The target was ornithine cyclodeaminase.

Target sequence: MRRFEEVRVWSRTPEQARRFAEQHRARAMDAESAVRGADVIVTATNAREPILQGAWLKRGALVNAVGSPRPTWRELDDEAMANVVVVDSREAVLKESGDVILSGARIHAEAGEIFAGTRPAPIAQTTVFKSVGLAIEDIATARLVYEATLARAGAQG

Starting minibinder: MKKLAILFESYDKKKDDDDIYFYIKKEGDYFKVYRYRKDPDNSYISELTVTADGILYFESKKS

Here is the predicted structure of the unmutated complex.
Amino acid sequence: MRRFEEVRVWSRTPEQARRFAEQHRARAMDAESAVRGADVIVTATNAREPILQGAWLKRGALVNAVGSPRPTWRELDDEAMANVVVVDSREAVLKESGDVILSGARIHAEAGEIFAGTRPAPIAQTTVFKSVGLAIEDIATARLVYEATLARAGAQG
Amino acid sequence: MKKLAILFESYDKKKDDDDIYFYIKKEGDYFKVYRYRKDPDNSYISELTVTADGILYFESKKS
Repeated sequence: MRRFEEVRVWSRTPEQARRFAEQHRARAMDAESAVRGADVIVTATNAREPILQGAWLKRGALVNAVGSPRPTWRELDDEAMANVVVVDSREAVLKESGDVILSGARIHAEAGEIFAGTRPAPIAQTTVFKSVGLAIEDIATARLVYEATLARAGAQG
Repeated sequence: MKKLAILFESYDKKKDDDDIYFYIKKEGDYFKVYRYRKDPDNSYISELTVTADGILYFESKKS
């Protein structure tokens, strides 16, 4: 498993970013600076309006958007949501994700479909994983495997 | 060789929806992102594992 060579952090509340940076040896900076050039991005906010612009994303980046699980809230703008969008549950995100609802994004797959091999994994494409995590009473464990080297598995057929 | 960006906010129960919280901690070489979500009958915990390979592990549990 490869290590992160750099961890960047932003928060709407600068003190929160500073504390995180001290605790985890991360670098606090503005959102654009944090996202540009990053390979993996996490958004975990209750933002009402986008805090991440698709224009900042480099090709092949993976965005893990787990915040704003309300139908009128967004973390990601329309350009970000125009990438390949993978979700935890189509039913859940269409009901509760403002990122999906307000953008009108096309949903490429549920994560479970990619893991099961019934839908192709995105390769080298900028991908947004949108999760609302709303548990139906019988919560299932899901794993998403996304890596540039997964092309080896696809080559095997 | 991988760069991680974390855009987050801590919950402020006086200003935010008190049903939804985020907590992020480092575990070895990876980060765990927890989302706590409360429904009328139950509380739910979702866990995301963030690794340098971009491998995403997601597990939802009742609290």

All structures and binding effects were predicted rather than measured, and experiments might disagree.

The first design made the binder swaps Lys3Asn+Leu4Lys. Both original residues hydrogen-bonded to the target backbone, and Leu4 lay against target Phe4, Val7 and Val40. Computed binding was weaker than for the starting parent, which was kept. Neither replacement held these contacts, suggesting that strand pairing had loosened.

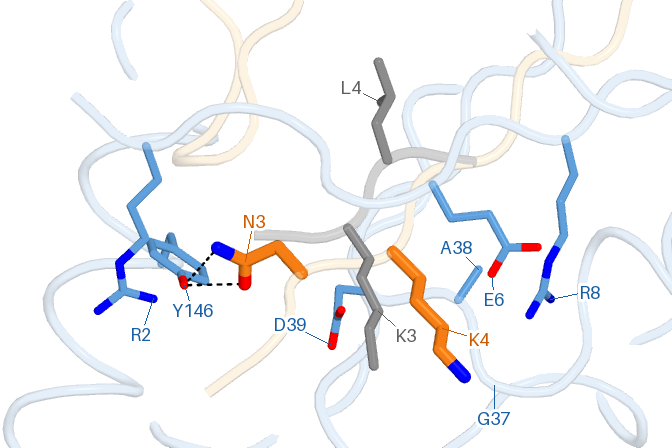
Lys3Asn+Leu4Lys near target Glu6, Arg8 and Asp39 (blue), with old side chains (gray) overlaid on the new pose (side chains orange). Only one of the repeated predictions is pictured each time, with dashes for its possible hydrogen bonds; the discussion ignores those that don't recur across predictions.

In Glu9Asp+Phe22Tyr+Asp53Glu+Tyr57Ser, the original residues touched target Arg12, Val66, Arg2 and Arg143, respectively. Once the swaps were made, the predicted interaction was about the same, and the parent stayed. Asp9 kept its salt bridge, and Tyr22 hydrogen-bonded to target Thr45 and Asn46, perhaps offsetting the lost Arg2 salt bridge and Arg143 contact.

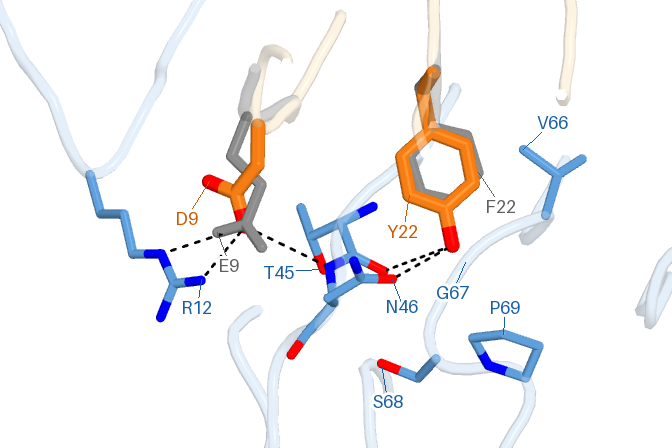
Phe22Tyr+Glu9Asp with target Arg12, Thr45 and Asn46.

Ile6Trp+Phe8Trp+Tyr44Trp+Ser60Tyr enlarged two residues on target Phe20, one on Ala135 and one grazing Gly133. Binding was expected to persist largely unchanged, so the parent remained. Trp6 and Trp8 retained their backbone hydrogen bonds, which may explain the tolerance, while Trp44 and Tyr60 made little contact.

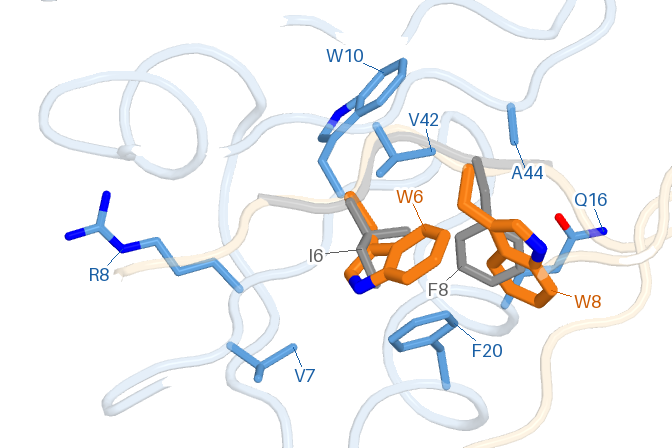
Phe8Trp+Ile6Trp with target Trp10, Phe20 and Val42.

Glu9Leu+Ile24Leu+Arg35His+Leu48Lys replaced partners of target Arg12, Phe20, Val132 and Asn64, respectively. In the model, this looked like a step backward and was dropped. Leu24 still met Phe20, but Leu9 lost the salt bridge and His35 lost hydrogen bonds to the target backbone at Val66, Ser131 and Val132. Either polar loss could have contributed.

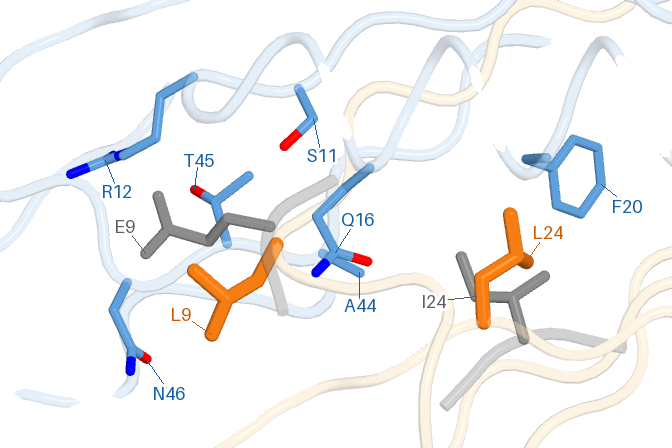
Glu9Leu+Ile24Leu with target Arg12, Phe20 and Ala44.

Leu7Glu+Phe8Ile+Glu9Leu+Arg37Asn altered a leucine nestled among target Trp10, Val35, Ile51 and Leu52, plus partners of target Phe20, Arg12 and Glu96. The prediction flagged an affinity loss, and the parent stood. Glu7 no longer reached Val35 or Leu52, and the Arg12 and Glu96 salt bridges disappeared. A carboxylate probably suited that hydrophobic pocket poorly.

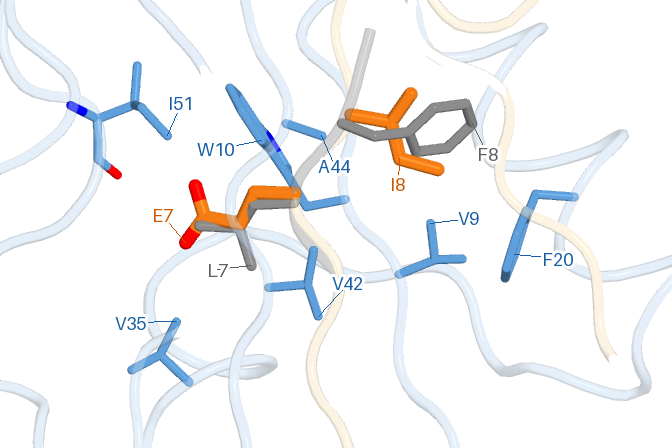
Leu7Glu+Phe8Ile with target Trp10, Phe20, Val35 and Ile51.

Glu9Arg+Phe31Asn+Arg35Ile+Leu56Tyr changed the partners of target Arg12 and Val132, a ring against target Phe4, Val7, Phe20 and His24, and a loosely engaged leucine. With these swaps, predicted affinity decreased, and none was kept. Arg9 faced the like-charged Arg12, Asn31 only grazed Phe4, and Ile35 lacked arginine's hydrogen bonds. These costs apparently outweighed Tyr56 reaching target Leu62 and Ala142.

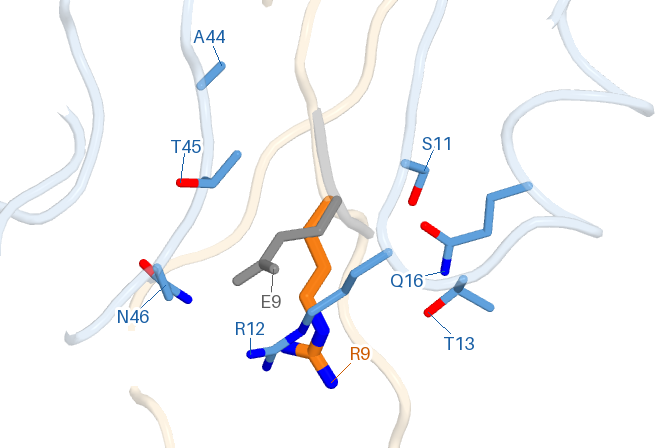
Glu9Arg with target Arg12 and Thr45.

Ile6Leu+Ala52Leu changed a strand residue on target Val9 and Phe20 and a loop residue on target Arg2, Arg3 and Phe4. Computed binding was essentially unaltered, leaving the parent in place. Both leucines preserved those contacts, and Leu6 added target Val42, suggesting room for other aliphatic shapes.

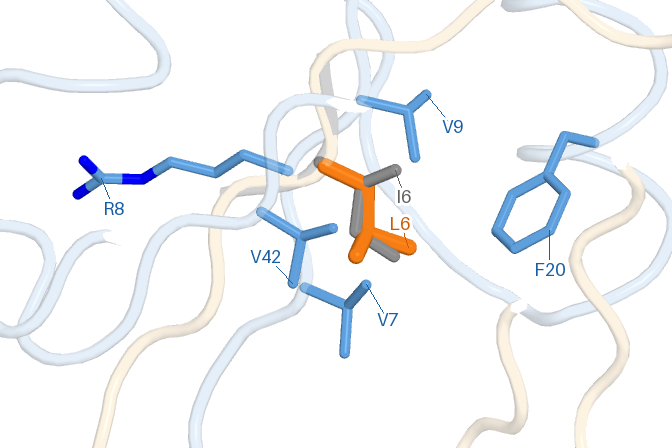
Ile6Leu with target Val9, Phe20 and Val42.

Before Asp16Gln+Ile24Val+Arg37Glu+Ala52Arg, binder Asp16 had no stable partner, while the others touched target Phe20, Glu96 and Arg2 through Phe4. Once the swaps were made, the modelled interaction was undermined, and the parent was retained. Glu37 lost the Glu96 salt bridge, and Arg52 met only target Met1 and Arg3. Both new charges may have been repelled by nearby target residues.

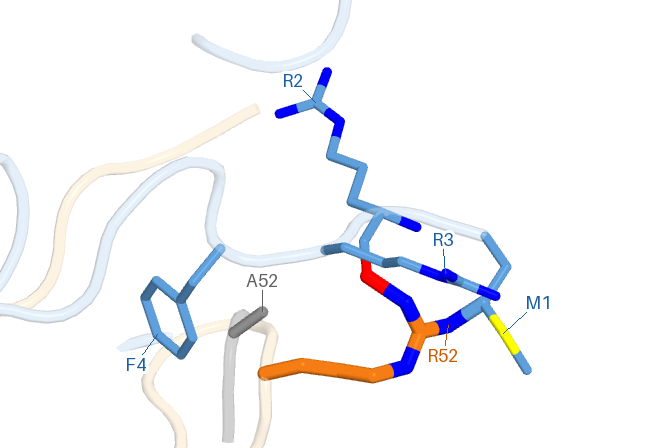
Ala52Arg with target Met1 through Phe4, the old binder overlaid on the new pose.

Leu56Ile+Ser60Thr changed two residues in the binder's last strand that only brushed the target, around Leu144 and Gly133. Binding was predicted to strengthen, and this design became the parent. Ile56 settled against target Leu62, Phe129 and Tyr146, and Thr60 against Gly133. Both are beta-branched and may have steadied the strand while improving its fit.

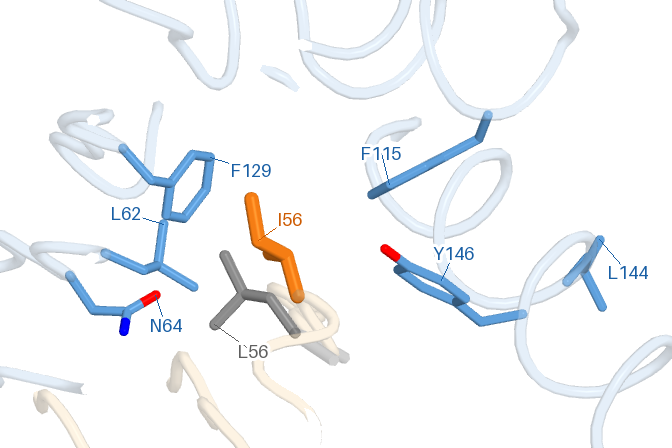
Leu56Ile with target Leu62, Phe129 and Tyr146.

Asp29Ile+Phe31Met+Arg35Leu+Arg37Ile replaced the salt-bridge partners of target Arg3 and Glu96, the ring on Phe4 and Phe20, and a hydrogen-bond donor to Ser131. The prediction showed a large step backward, and the design was discarded. Those polar links vanished, and Met31 retained only Phe20. Hydrophobic side chains seemed poor substitutes at the charged and polar sites.

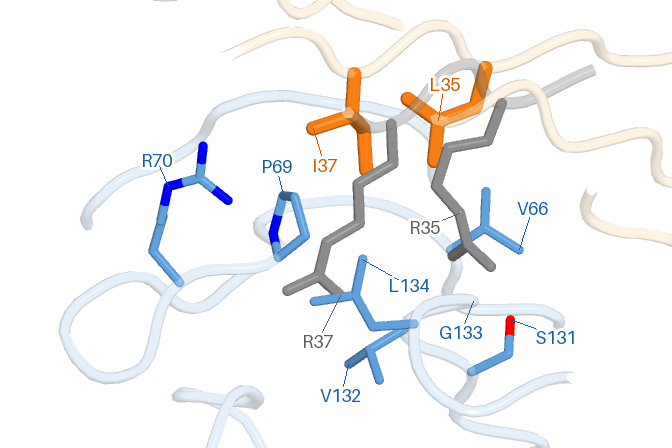
Arg37Ile+Arg35Leu with target Val66, Pro69, Ser131 and Val132.

Ile6Val+Arg35Val shortened one residue on target Val9 and Phe20 and another hydrogen-bonded to target Val66 and Ser131. Predicted affinity fell, so the parent stayed. Val6 lost Val9, and Val35 merely rested on Val66, probably because valine offered neither arginine's reach nor its donors.

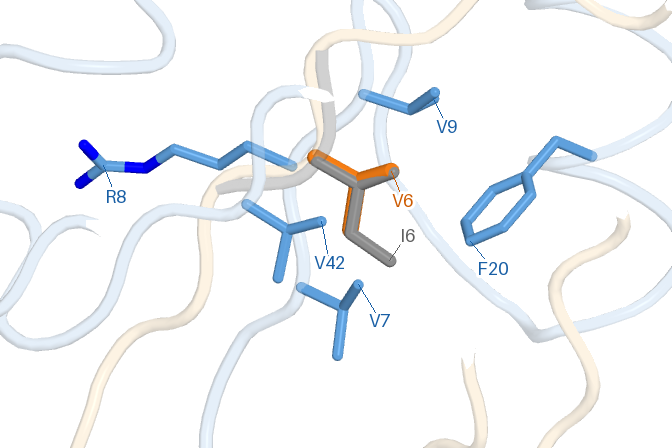
Ile6Val with target Val9 and Phe20.

In Ala5Ile+Ile6Tyr+Lys25Gln+Tyr44Met, binder Ala5 and Ile6 had paired with target strands, Lys25 had grazed target His24, and Tyr44 had covered target Leu134 and Ala135. With these swaps, expected affinity dropped sharply, and none was carried forward. Positions 5 and 6 lost their backbone pairing, and Met44 disengaged. Since tryptophan had fitted at position 6, crowding at position 5, where alanine had faced target Ala34 and Ile41, was a plausible cause.

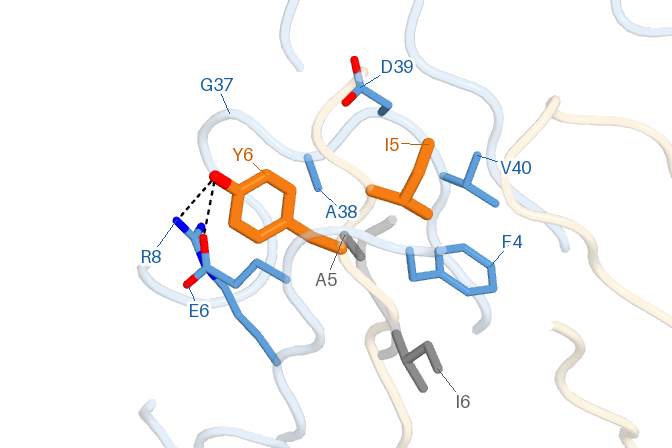
Ile6Tyr+Ala5Ile with target Phe4, Arg8 and Val40, the old binder overlaid on the new pose.

Phe8Ala+Phe22Tyr+Ser46Leu+Lys61Tyr replaced a ring on target Val9, Gln16 and Phe20, another on target Ala44 and Thr45, and two residues with little or no contact. Computed binding was tighter, making this the new parent. Ala8 kept its backbone bonds, and binder Tyr11 reached target Val9, possibly using the vacated space. Tyr22 hydrogen-bonded to target Thr45 and Asn46, Leu46 met target Val66, and Tyr61 grazed target Asp138. No swap could be credited alone.

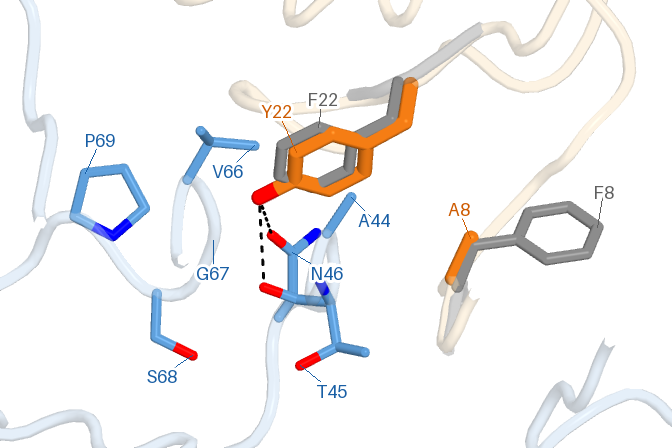
Phe8Ala+Phe22Tyr with target Ala44, Thr45 and Asn46.

Ile6Val+Asp39Trp+Ile56Ser+Lys62Tyr changed partners of target Val9, Arg70 and Phe129, plus a free lysine. Once they were swapped, the predicted interaction weakened, and the parent remained. Trp39 lost the Arg70 salt bridge, while Ser56 gave up target Leu62, Phe129 and Leu144 for Tyr146. Serine was probably too small and polar for that patch.

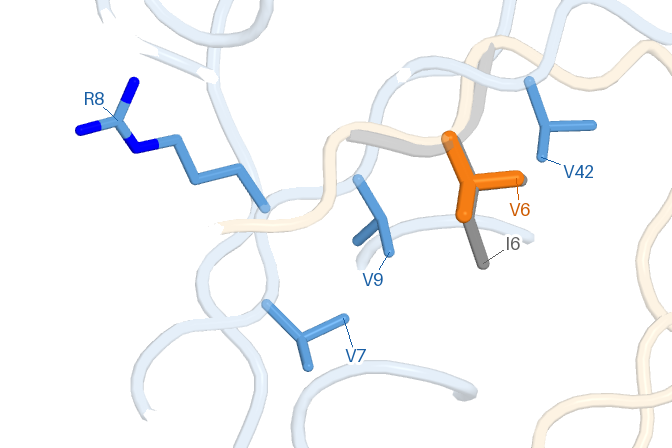
Ile6Val with target Val9 and Val42.

Glu9Asp+Ile55Lys altered the partner of target Arg12 and a loop residue skimming target Leu144 through Tyr146. Binding was expected to weaken greatly, and the design was dropped. Asp9 kept the same contacts and Lys55 still grazed Tyr146, although binder Ile20 lost target Arg70 and Trp73. The contacts did not explain so large a loss.

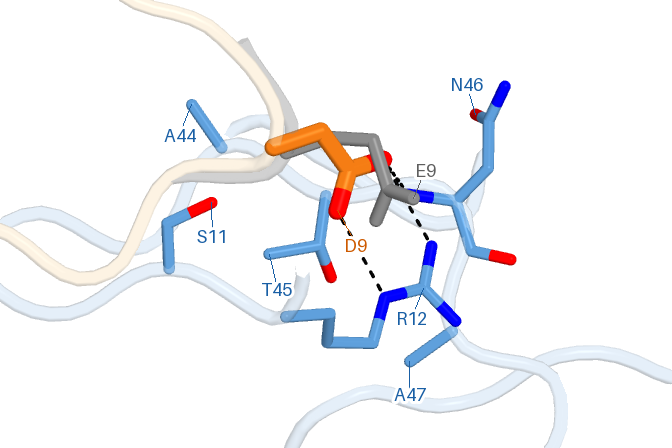
Glu9Asp with target Arg12, Thr45 and Asn46.

Arg35His+Phe58Leu replaced the donor to target Val66, Ser131 and Val132 and a ring among target Asp88, Ala111, Phe129 and Ala142. This looked like a major setback in the model, and the parent stood. His35 hydrogen-bonded only to Val66, and the Leu58 side chain touched only Phe129. Both were probably too short to span their sites.

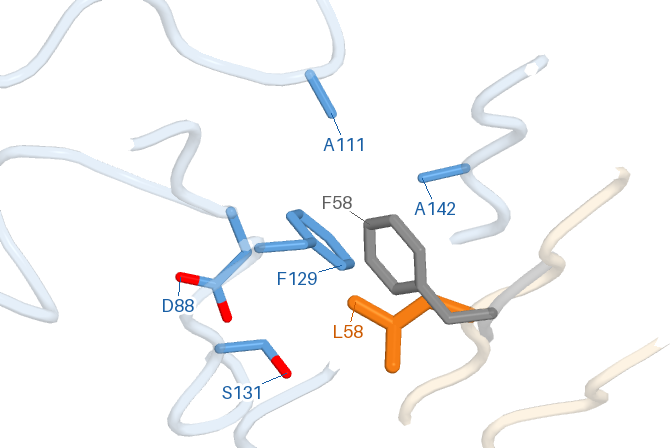
Phe58Leu with target Asp88, Ala111, Phe129 and Ala142.

Before Ala8Phe+Glu9Asp+Ile56Leu+Tyr57Phe, binder Ala8 made only backbone bonds, while the others touched target Arg12, Phe129 and Arg143. The prediction pointed to an affinity loss, so the parent was kept. Phe8 regained target Val9 and Gln16 as binder Tyr11 lost them, suggesting competition for one surface. Leu56 also lost target Leu62 and Phe129, and Phe57 left Arg143.

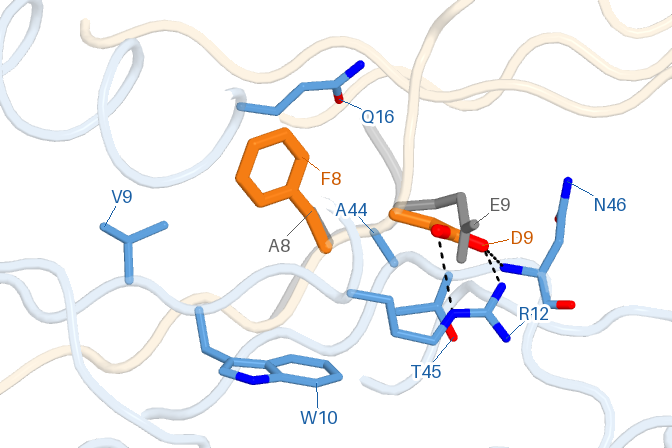
Glu9Asp+Ala8Phe with target Val9, Arg12 and Gln16.

Ala8Phe+Lys62Pro changed the alanine bonded to target Trp10 and Ser11 and a lysine without a stable partner. With this pair, predicted affinity decreased, and the parent stayed. Pro62 remained unengaged, while Phe8 again covered target Val9 and binder Tyr11 lost that contact and its hydrogen bond to Trp10. This supported competition between the rings, though an effect of proline could not be excluded.

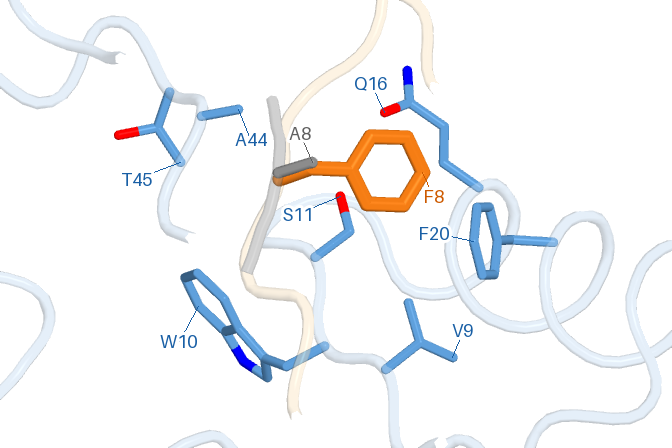
Ala8Phe with target Val9, Trp10, Gln16 and Phe20.

The best design carried Phe8Ala+Phe22Tyr+Ser46Leu+Leu56Ile+Ser60Thr+Lys61Tyr. It was predicted to bind far better than the start, with a confidently modelled interface.

Final sequence: MKKLAILAESYDKKKDDDDIYYYIKKEGDYFKVYRYRKDPDNSYILELTVTADGIIYFETYKS

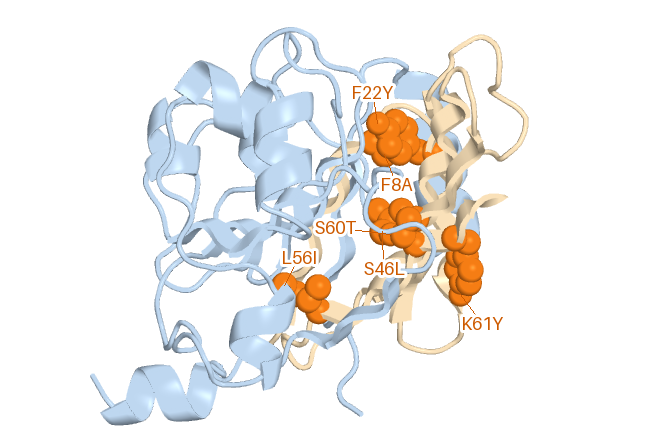
The final complex, with the target pale blue, the binder pale orange and the changed side chains as orange spheres.

Overall, the predictions favored a first binder strand paired with target strands on both sides, with hydrophobic Leu4 and Leu7 and a small Ala5. Position 6 tolerated leucine or tryptophan, while alanine at position 8 appeared to leave room for Tyr11. Binder Phe31, Ile56 and Phe58 covered largely hydrophobic patches. The favored polar contacts ran from binder Glu9 to target Arg12, Tyr22 to target Asn46, Arg37 to target Glu96, and Arg35 to the target backbone. Although swaps were always tested in groups, the predictions argued against replacing either arginine, putting charge at positions 4 or 7, enlarging position 5, or shrinking positions 31, 56 or 58.